Editing an antibody Fv against the YcgL domain protein PputGB1_4120

The target was PputGB1_4120, a YcgL domain-containing protein from Pseudomonas putida. The site centered on an exposed loop between two helical segments.

Target sequence: MKRICSIYKSPRKNEMYLYVLKADGLERVPEGLLPFFGTPMHAFDLVLSPERKLAREDITKVLENLDNQGYHLQMPPAEDEYIEHLPEELLRRNDPV

Starting Fv: VH: QVQLQESGPGLVKPSETLSLTCTVSGFPVNLYFLHWVRQAPGKGLEWLGVIKADGTTNYNTPFTSRLTISVDTSKNQFSLKLSSVTAADTAVYYCARSGNYALAHWGQGTLVTVSS VL: EIVLTQSPDFQSVTPKEKVTITCRASQSVGTNLHWYQQKPDQSPKLLIKHASTLESGIPSRFSGSGSGTDFTLTINSLEAEDAATYYCQQSYSSLWTFGQGTKLEIK

Modelled complex:
Amino acid sequence: MKRICSIYKSPRKNEMYLYVLKADGLERVPEGLLPFFGTPMHAFDLVLSPERKLAREDITKVLENLDNQGYHLQMPPAEDEYIEHLPEELLRRNDPV
Amino acid sequence: QVQLQESGPGLVKPSETLSLTCTVSGFPVNLYFLHWVRQAPGKGLEWLGVIKADGTTNYNTPFTSRLTISVDTSKNQFSLKLSSVTAADTAVYYCARSGNYALAHWGQGTLVTVSS
Amino acid sequence: EIVLTQSPDFQSVTPKEKVTITCRASQSVGTNLHWYQQKPDQSPKLLIKHASTLESGIPSRFSGSGSGTDFTLTINSLEAEDAATYYCQQSYSSLWTFGQGTKLEIK
């Protein structure tokens, strides 16, 4: 099943991303998460499906989190392994929304 | 910190359109569900409708033909228009933001009187 | 439309006593039921979300229980500042509704 997902960057920590269903926005994000994440900065929208490959995240787990809790938080990689495994779709261009 | 503030005319003539604006701070208006709720003097709370993060709306059944809720992202505001008002529309109007489907953030409310 | 019926409509209560307010839904709302407090000339304030979860900053004397159609708000040791009108509200359906309210006064 396909889902329209909005992806936000954290102003507080590089390579920390927040995935939400576009229809919900931040409605289902815990209020306590936002002080930690900072004001979300929209990066881009993405269509997710079970066939989608993500460089550092399991697509099945992302879709489960989006369905069950309405968000998925992608933590930065360990410092030593940080840079080289972002998905190509996340590395291309960001469209403002 | 999250804040919502209603503004608009306090007096509206019958048959005209009631128009209110909610100015928000502490969050972008297009990322949350945003609601209008009203309360007639001495009465209970009445949910009017919501605009969702994707811009779609749900309106309470009696208002489907008269109510418009919209967002202006450039001003970080959302608004209410209620057409063809009567004295029955006299109420305190609240704007509110939900989170996880509960109304945790409310404006202070503004009284609108419909009178000739 | 899901109708929420509260009981009682009005109650006069002695400080320190336990107060129980009920909300009955015309059909199941699961746990998507929330409780609000409104003092005169103030905006409503969220107390309990999702039937039983206490909102941050709300005193622990408030608690909620129930699921489906029958819900209860409890104030275990009433304080004078708890004099207010209390509303239940469901967000299970796309058309959100409030109960009619329960007014508490202090003797």

Numbering is sequential along each chain. Binder residues carry a VH or VL prefix, and unprefixed residues are the target's. All structures and effects on binding were computed, and none was tested experimentally.

At the start, VH Leu31 lay against Tyr8 and Leu26, VH Tyr32 against Leu26, and VH Phe33 against Asp24 and Glu27. VH Ser98, VH Asn100 and VH Tyr101 hydrogen-bonded to Glu27, and VH Arg97 formed a salt bridge with Glu31.

1. Judged against the starting design, VH Leu31Asn + VH His105Asp conferred greatly diminished predicted binding. The leucine had covered Tyr8 and Leu26, and the histidine had grazed Glu31; the variant had no reliable pose. Lost hydrophobic contact or repulsion from Glu31 could have been responsible.

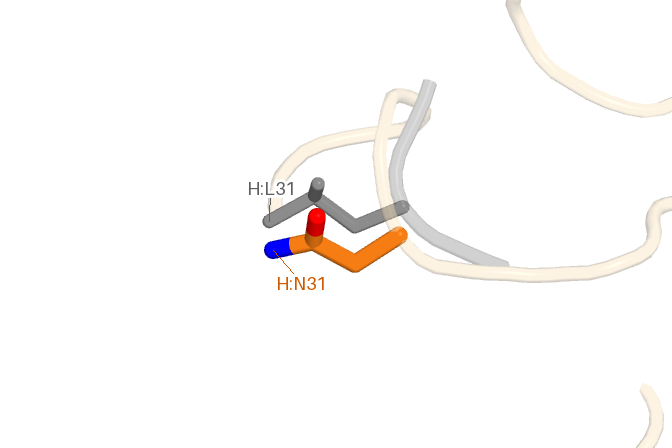
VH Leu31Asn, with the old binder overlaid on the new pose, the old side chain gray and the new orange; target residues, blue in close-ups, are out of range here. Here and below, any dashes link polar atoms that lie close in one sampled model; some don't hold up in repeat predictions, and the text doesn't count them.

2. The VH Asn100Arg variant was predicted to leave the Fv far less able to bind. The asparagine had made a backbone-to-backbone hydrogen bond with Glu27, and with arginine the Fv could not be placed confidently. The larger side chain may have disturbed the loop presenting that backbone.

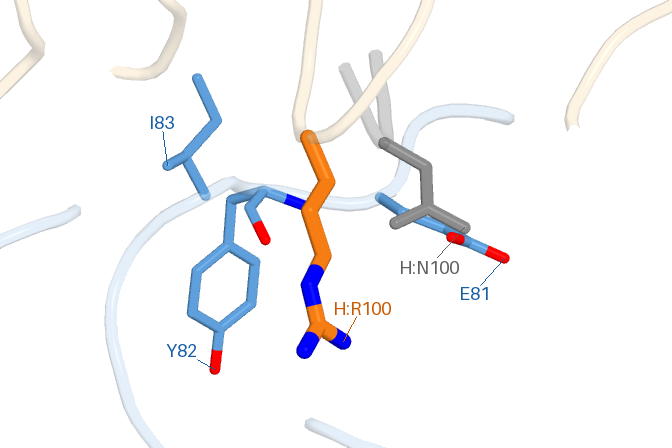
VH Asn100Arg, with the old binder overlaid on the new pose near target Glu81, Tyr82 and Ile83.

3. When VH Tyr32Leu + VH Ser98Asn was assessed, it was modeled to bind far less strongly than the starting design. Tyrosine packing against Leu26 and a serine hydrogen bond to Glu27 gave way to an uncertain pose. Either replacement may have fitted poorly.

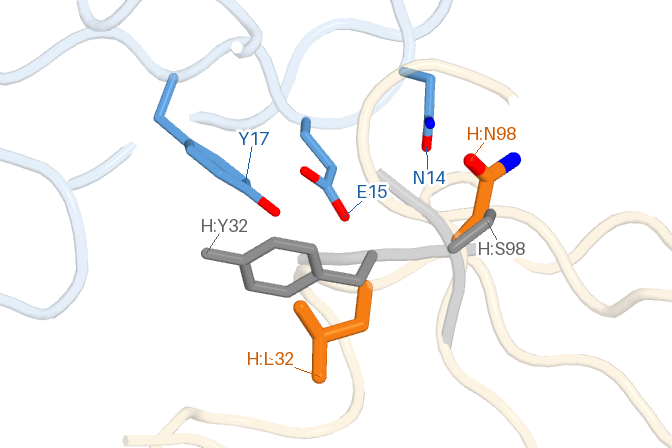
VH Tyr32Leu + VH Ser98Asn, with the old binder overlaid on the new pose near target Asn14, Glu15 and Tyr17.

4. Against the starting design, VH Arg97Tyr gave much weaker computed binding. The arginine had paired with Glu31, and no dependable pose emerged without it. A rigid, neutral ring probably could not replace its charge or flexible reach.

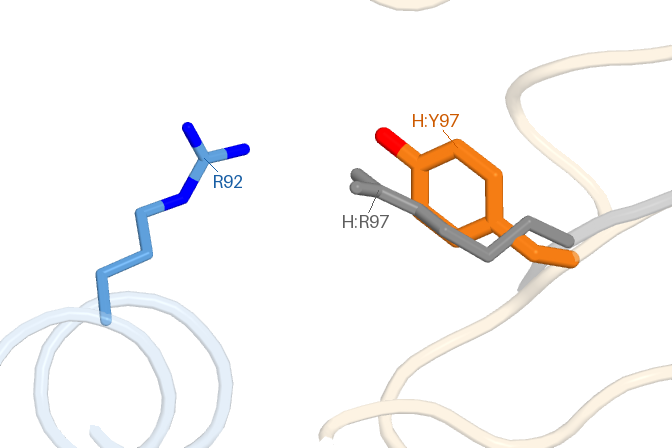
VH Arg97Tyr, with the old binder overlaid on the new pose near target Arg92.

5. The VH Leu31Arg variant was expected to leave the Fv about as able to bind, and was not kept. Arginine preserved the packing with Tyr8 and Leu26 and the backbone bond to Leu26, while adding a hydrogen bond to Tyr8 and contact with His42. Its aliphatic stem apparently stood in for leucine, with no net benefit from the extra contacts.

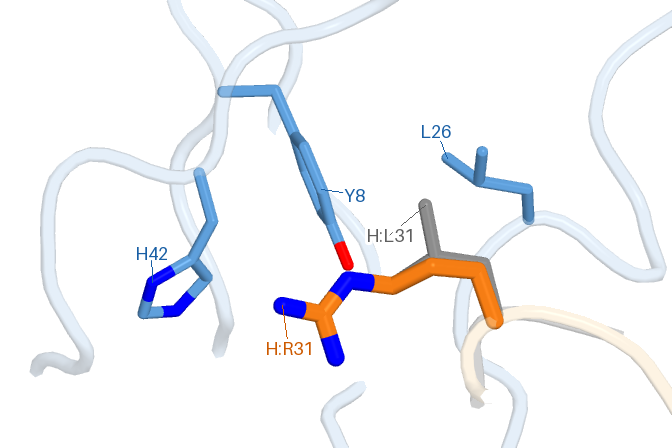
VH Leu31Arg with target Tyr8, Leu26 and His42.

6. For VH Tyr32Asp + VH Asp54Val, predicted binding was far weaker than for the starting design. The original residues had rested against Leu26 and Ala23, respectively, but the variant found no convincing pose. A carboxylate plausibly suited neither Leu26 nor its acidic neighbors, although the valine could also have contributed.

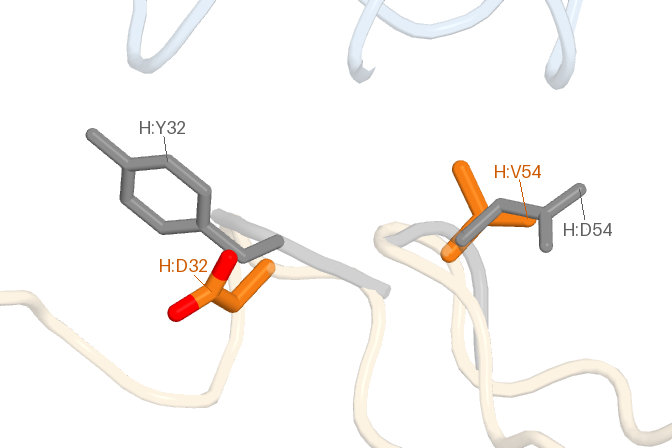
VH Tyr32Asp + VH Asp54Val, with the old binder overlaid on the new pose and no target residue in range.

7. Judged against the starting design, VH Phe33Arg + VH Gly99Lys conferred improved predicted binding and became the best design so far. Where phenylalanine had only packed against Asp24 and Glu27, arginine formed a salt bridge with Asp24 and still lay against Glu27. The glycine had scarcely reached Glu27, whereas lysine extended to Glu31. Hydrogen bonds also appeared between the VH Asp54 and Lys22 backbones and from VH Tyr101 to Asp24. Positive charge likely complemented this acidic stretch, but neither edit was tested alone.

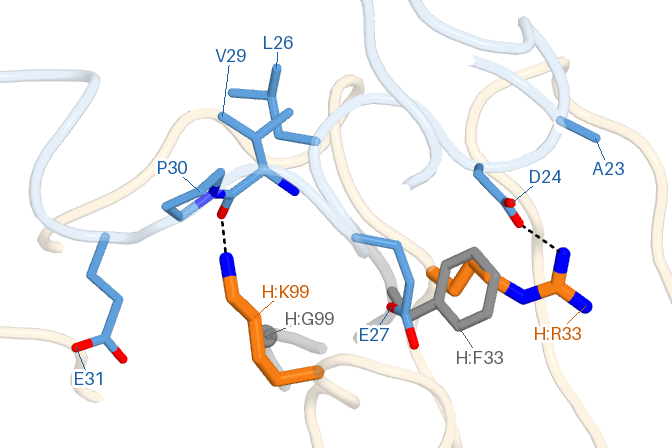
VH Phe33Arg + VH Gly99Lys with target residues including Asp24, Glu27 and Glu31.

8. The VL Ser94Asp variant was predicted to leave the Fv better able to bind, and was carried forward. Neither serine nor aspartate made lasting contact with the target, so the contacts did not explain the gain.

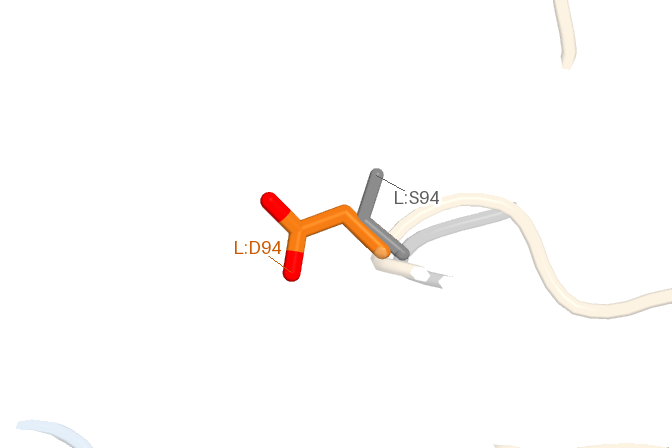
VL Ser94Asp, with no target residue near enough to draw.

9. On assessment, VH Tyr32Lys + VH Arg97Met was modeled to bind far less strongly than the best design so far. Lysine retained the tyrosine's contact with Leu26 and added Glu27, while methionine lost what was by then a marginal contact with Glu31. VH Leu31 left Tyr8, and hydrogen bonds from VH Lys99 to Val29 and VH Asn100 to Glu27 were lost. These losses seemingly outweighed gains such as a VH Arg33 salt bridge with Glu27.

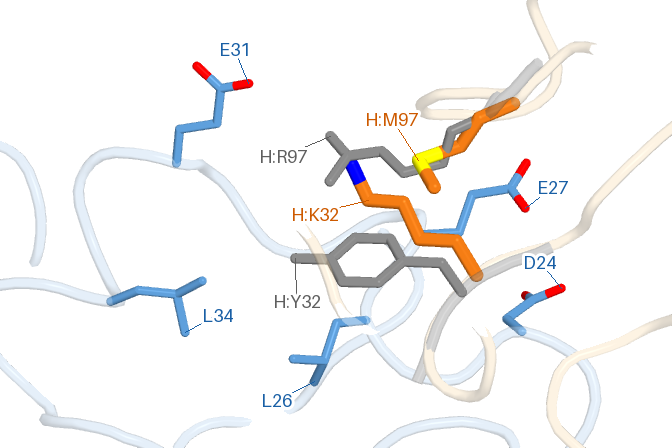
VH Tyr32Lys + VH Arg97Met with target residues including Leu26, Glu27 and Glu31.

10. Relative to the best design so far, VH Ala104Lys conferred essentially no change in computed binding and was dropped. Alanine had made no stable contact, whereas the new lysine formed a salt bridge with Glu31. VH Lys99 also paired with Glu31 but lost its bond to the Val29 backbone, perhaps canceling the benefit.

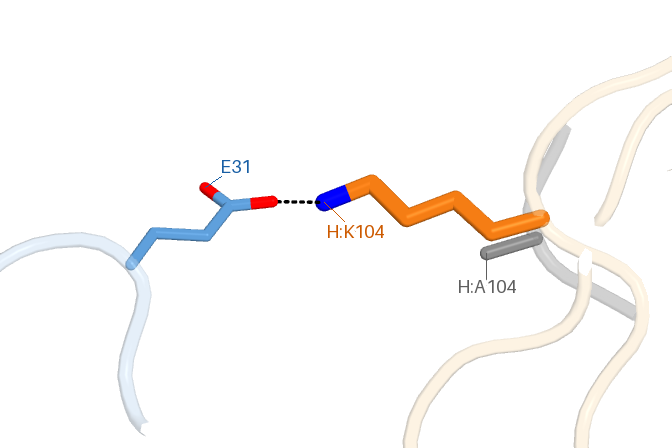
VH Ala104Lys with target Glu31.

11. The VH Lys52Leu + VH Asp54Glu variant was expected to leave the Fv much less able to bind. Leucine still met Ala23, and glutamate kept the backbone bond to Lys22 and the packing with Lys22 and Ala23. Around Glu27, a VH Asn100 hydrogen bond disappeared while other contacts formed. These shifts did not account for so large a drop.

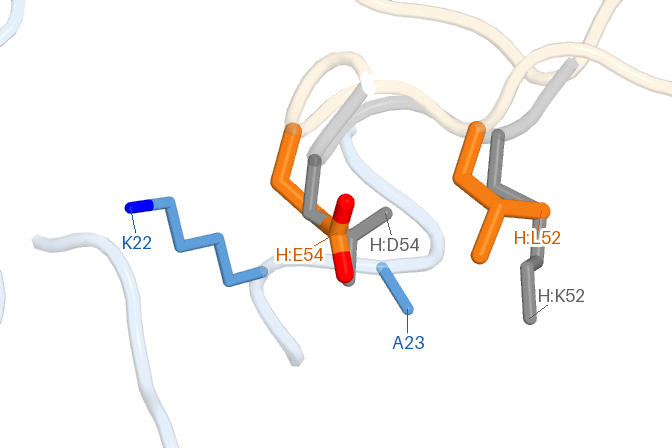
VH Lys52Leu + VH Asp54Glu with target Lys22 and Ala23.

12. For VH Arg33Asn + VH Ser98Asn, predicted binding fell far below that of the best design so far. The edits replaced a salt-bridge partner of Asp24 and a hydrogen-bond partner of Glu27, and no trustworthy pose remained. VH Ser98Asn had also appeared in variant 3, which suggested, without proving, that the position needed a small side chain.

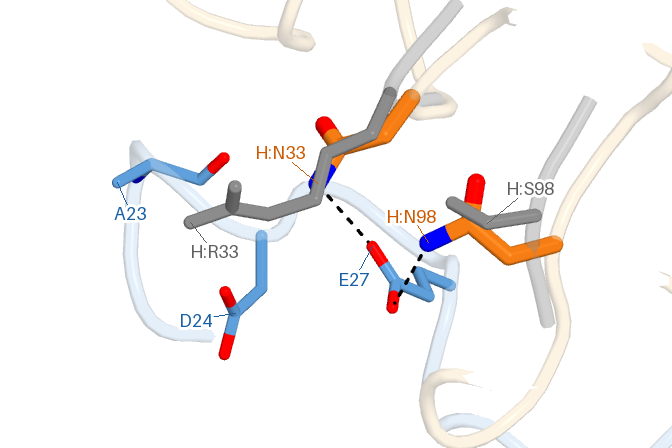
VH Arg33Asn + VH Ser98Asn with target Ala23, Asp24 and Glu27.

13. Compared with the best design so far, VH Arg33Asn + VH Asn100Tyr conferred sharply diminished modeled binding. VH Asn33 only skimmed the site, without the Asp24 salt bridge, and backbone bonds to Lys22 and Ala23 were lost nearby. The tyrosine kept the backbone-to-backbone bond with Glu27 and leaned on Arg28, but gave up other hydrogen bonding to Glu27. Bulk there may have hurt, as in variant 2, though the edits could not be separated.

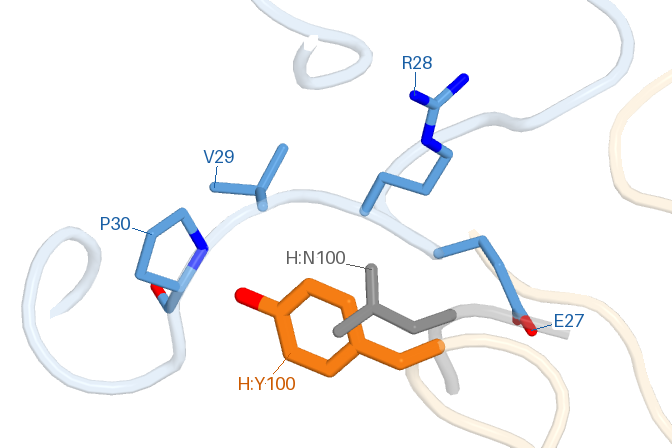
VH Asn100Tyr with target Glu27, Arg28, Val29 and Pro30.

14. The VH Pro28Ser + VL Glu55Val variant was predicted to leave the Fv slightly better able to bind, and both edits were kept. Neither position touched the target consistently before or after. VH Lys99 gained a salt bridge with Glu31, so the effect may have been indirect.

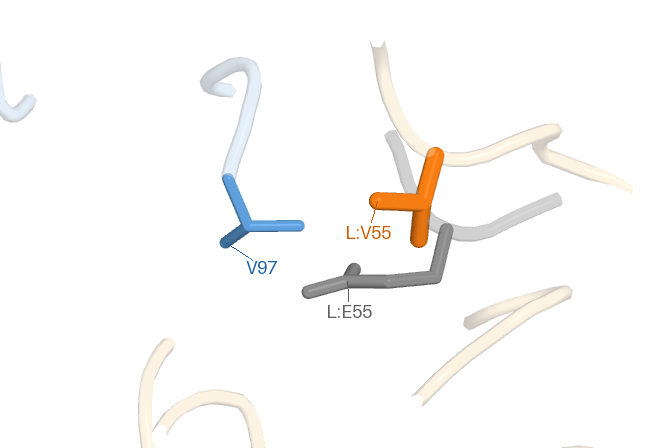
VL Glu55Val with target Val97.

15. When assessed, VH Arg33Gly + VL Lys49Tyr was computed to bind about as strongly as the best design so far, and was not adopted. Glycine gave up the Asp24 salt bridge, and contacts with Lys22, Ala23 and Glu31 were lost elsewhere. Unlike the lysine it replaced, the framework tyrosine packed against and hydrogen-bonded to Asn94, near the target's C-terminus. This new patch may have offset the losses.

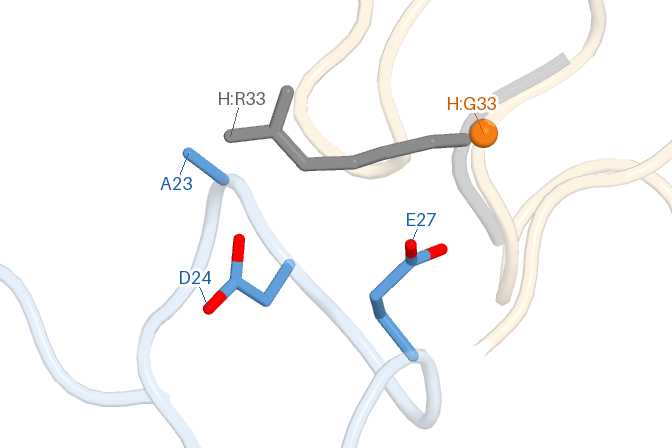
VH Arg33Gly with target Ala23, Asp24 and Glu27.

16. Judged against the best design so far, VH Lys99Leu + VH Tyr101Phe conferred little change in predicted binding and was set aside. Leucine still lay against Glu31, but without the salt bridge or the bonds to the Leu26 and Val29 backbones. Phenylalanine lost Asp24 while holding Glu27 and Arg28. The retained packing and a new VH Arg33 salt bridge with Glu27 may have compensated.

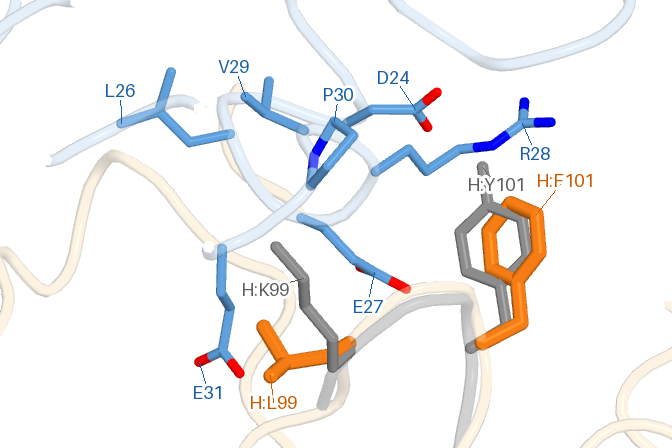
VH Lys99Leu + VH Tyr101Phe with target residues including Asp24, Glu27, Arg28 and Glu31.

The best design overall was variant 14, carrying VH Pro28Ser + VH Phe33Arg + VH Gly99Lys + VL Glu55Val + VL Ser94Asp. Its predicted binding was far better than the starting design's, and its interface was modeled with moderate confidence.

Final Fv: VH: QVQLQESGPGLVKPSETLSLTCTVSGFSVNLYRLHWVRQAPGKGLEWLGVIKADGTTNYNTPFTSRLTISVDTSKNQFSLKLSSVTAADTAVYYCARSKNYALAHWGQGTLVTVSS VL: EIVLTQSPDFQSVTPKEKVTITCRASQSVGTNLHWYQQKPDQSPKLLIKHASTLVSGIPSRFSGSGSGTDFTLTINSLEAEDAATYYCQQSYSDLWTFGQGTKLEIK

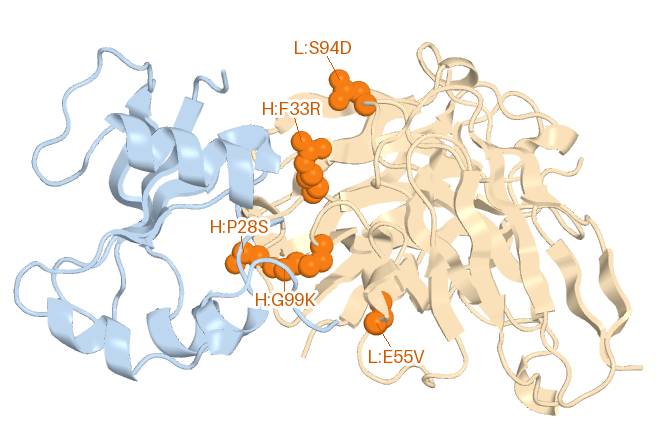
The final complex, with the target pale blue, the binder pale orange and side chains that differ from the start as orange spheres.

The predictions favored a VH-led interface along Lys22 to Glu31. VH Arg33 and VH Lys99 together supplied positive charge for Asp24 and Glu31, although each was replaceable in a variant that formed other contacts, and a further lysine added nothing. Tyr8 and Leu26 suited a side chain with aliphatic length at VH position 31, next to aromatic VH Tyr32. Glu27 was held by small, polar VH Ser98, the VH Asn100 backbone and an aromatic residue at VH position 101. Away from direct contact, VL Asp94 was also favored.

The predictions argued against bulky residues at VH position 100 and against replacing VH Arg97 with a neutral side chain. On the weaker evidence of paired edits, they also disfavored asparagine at VH positions 31, 33 and 98, removing VH Tyr32, and altering VH Lys52 and VH Asp54 beside Lys22 and Ala23.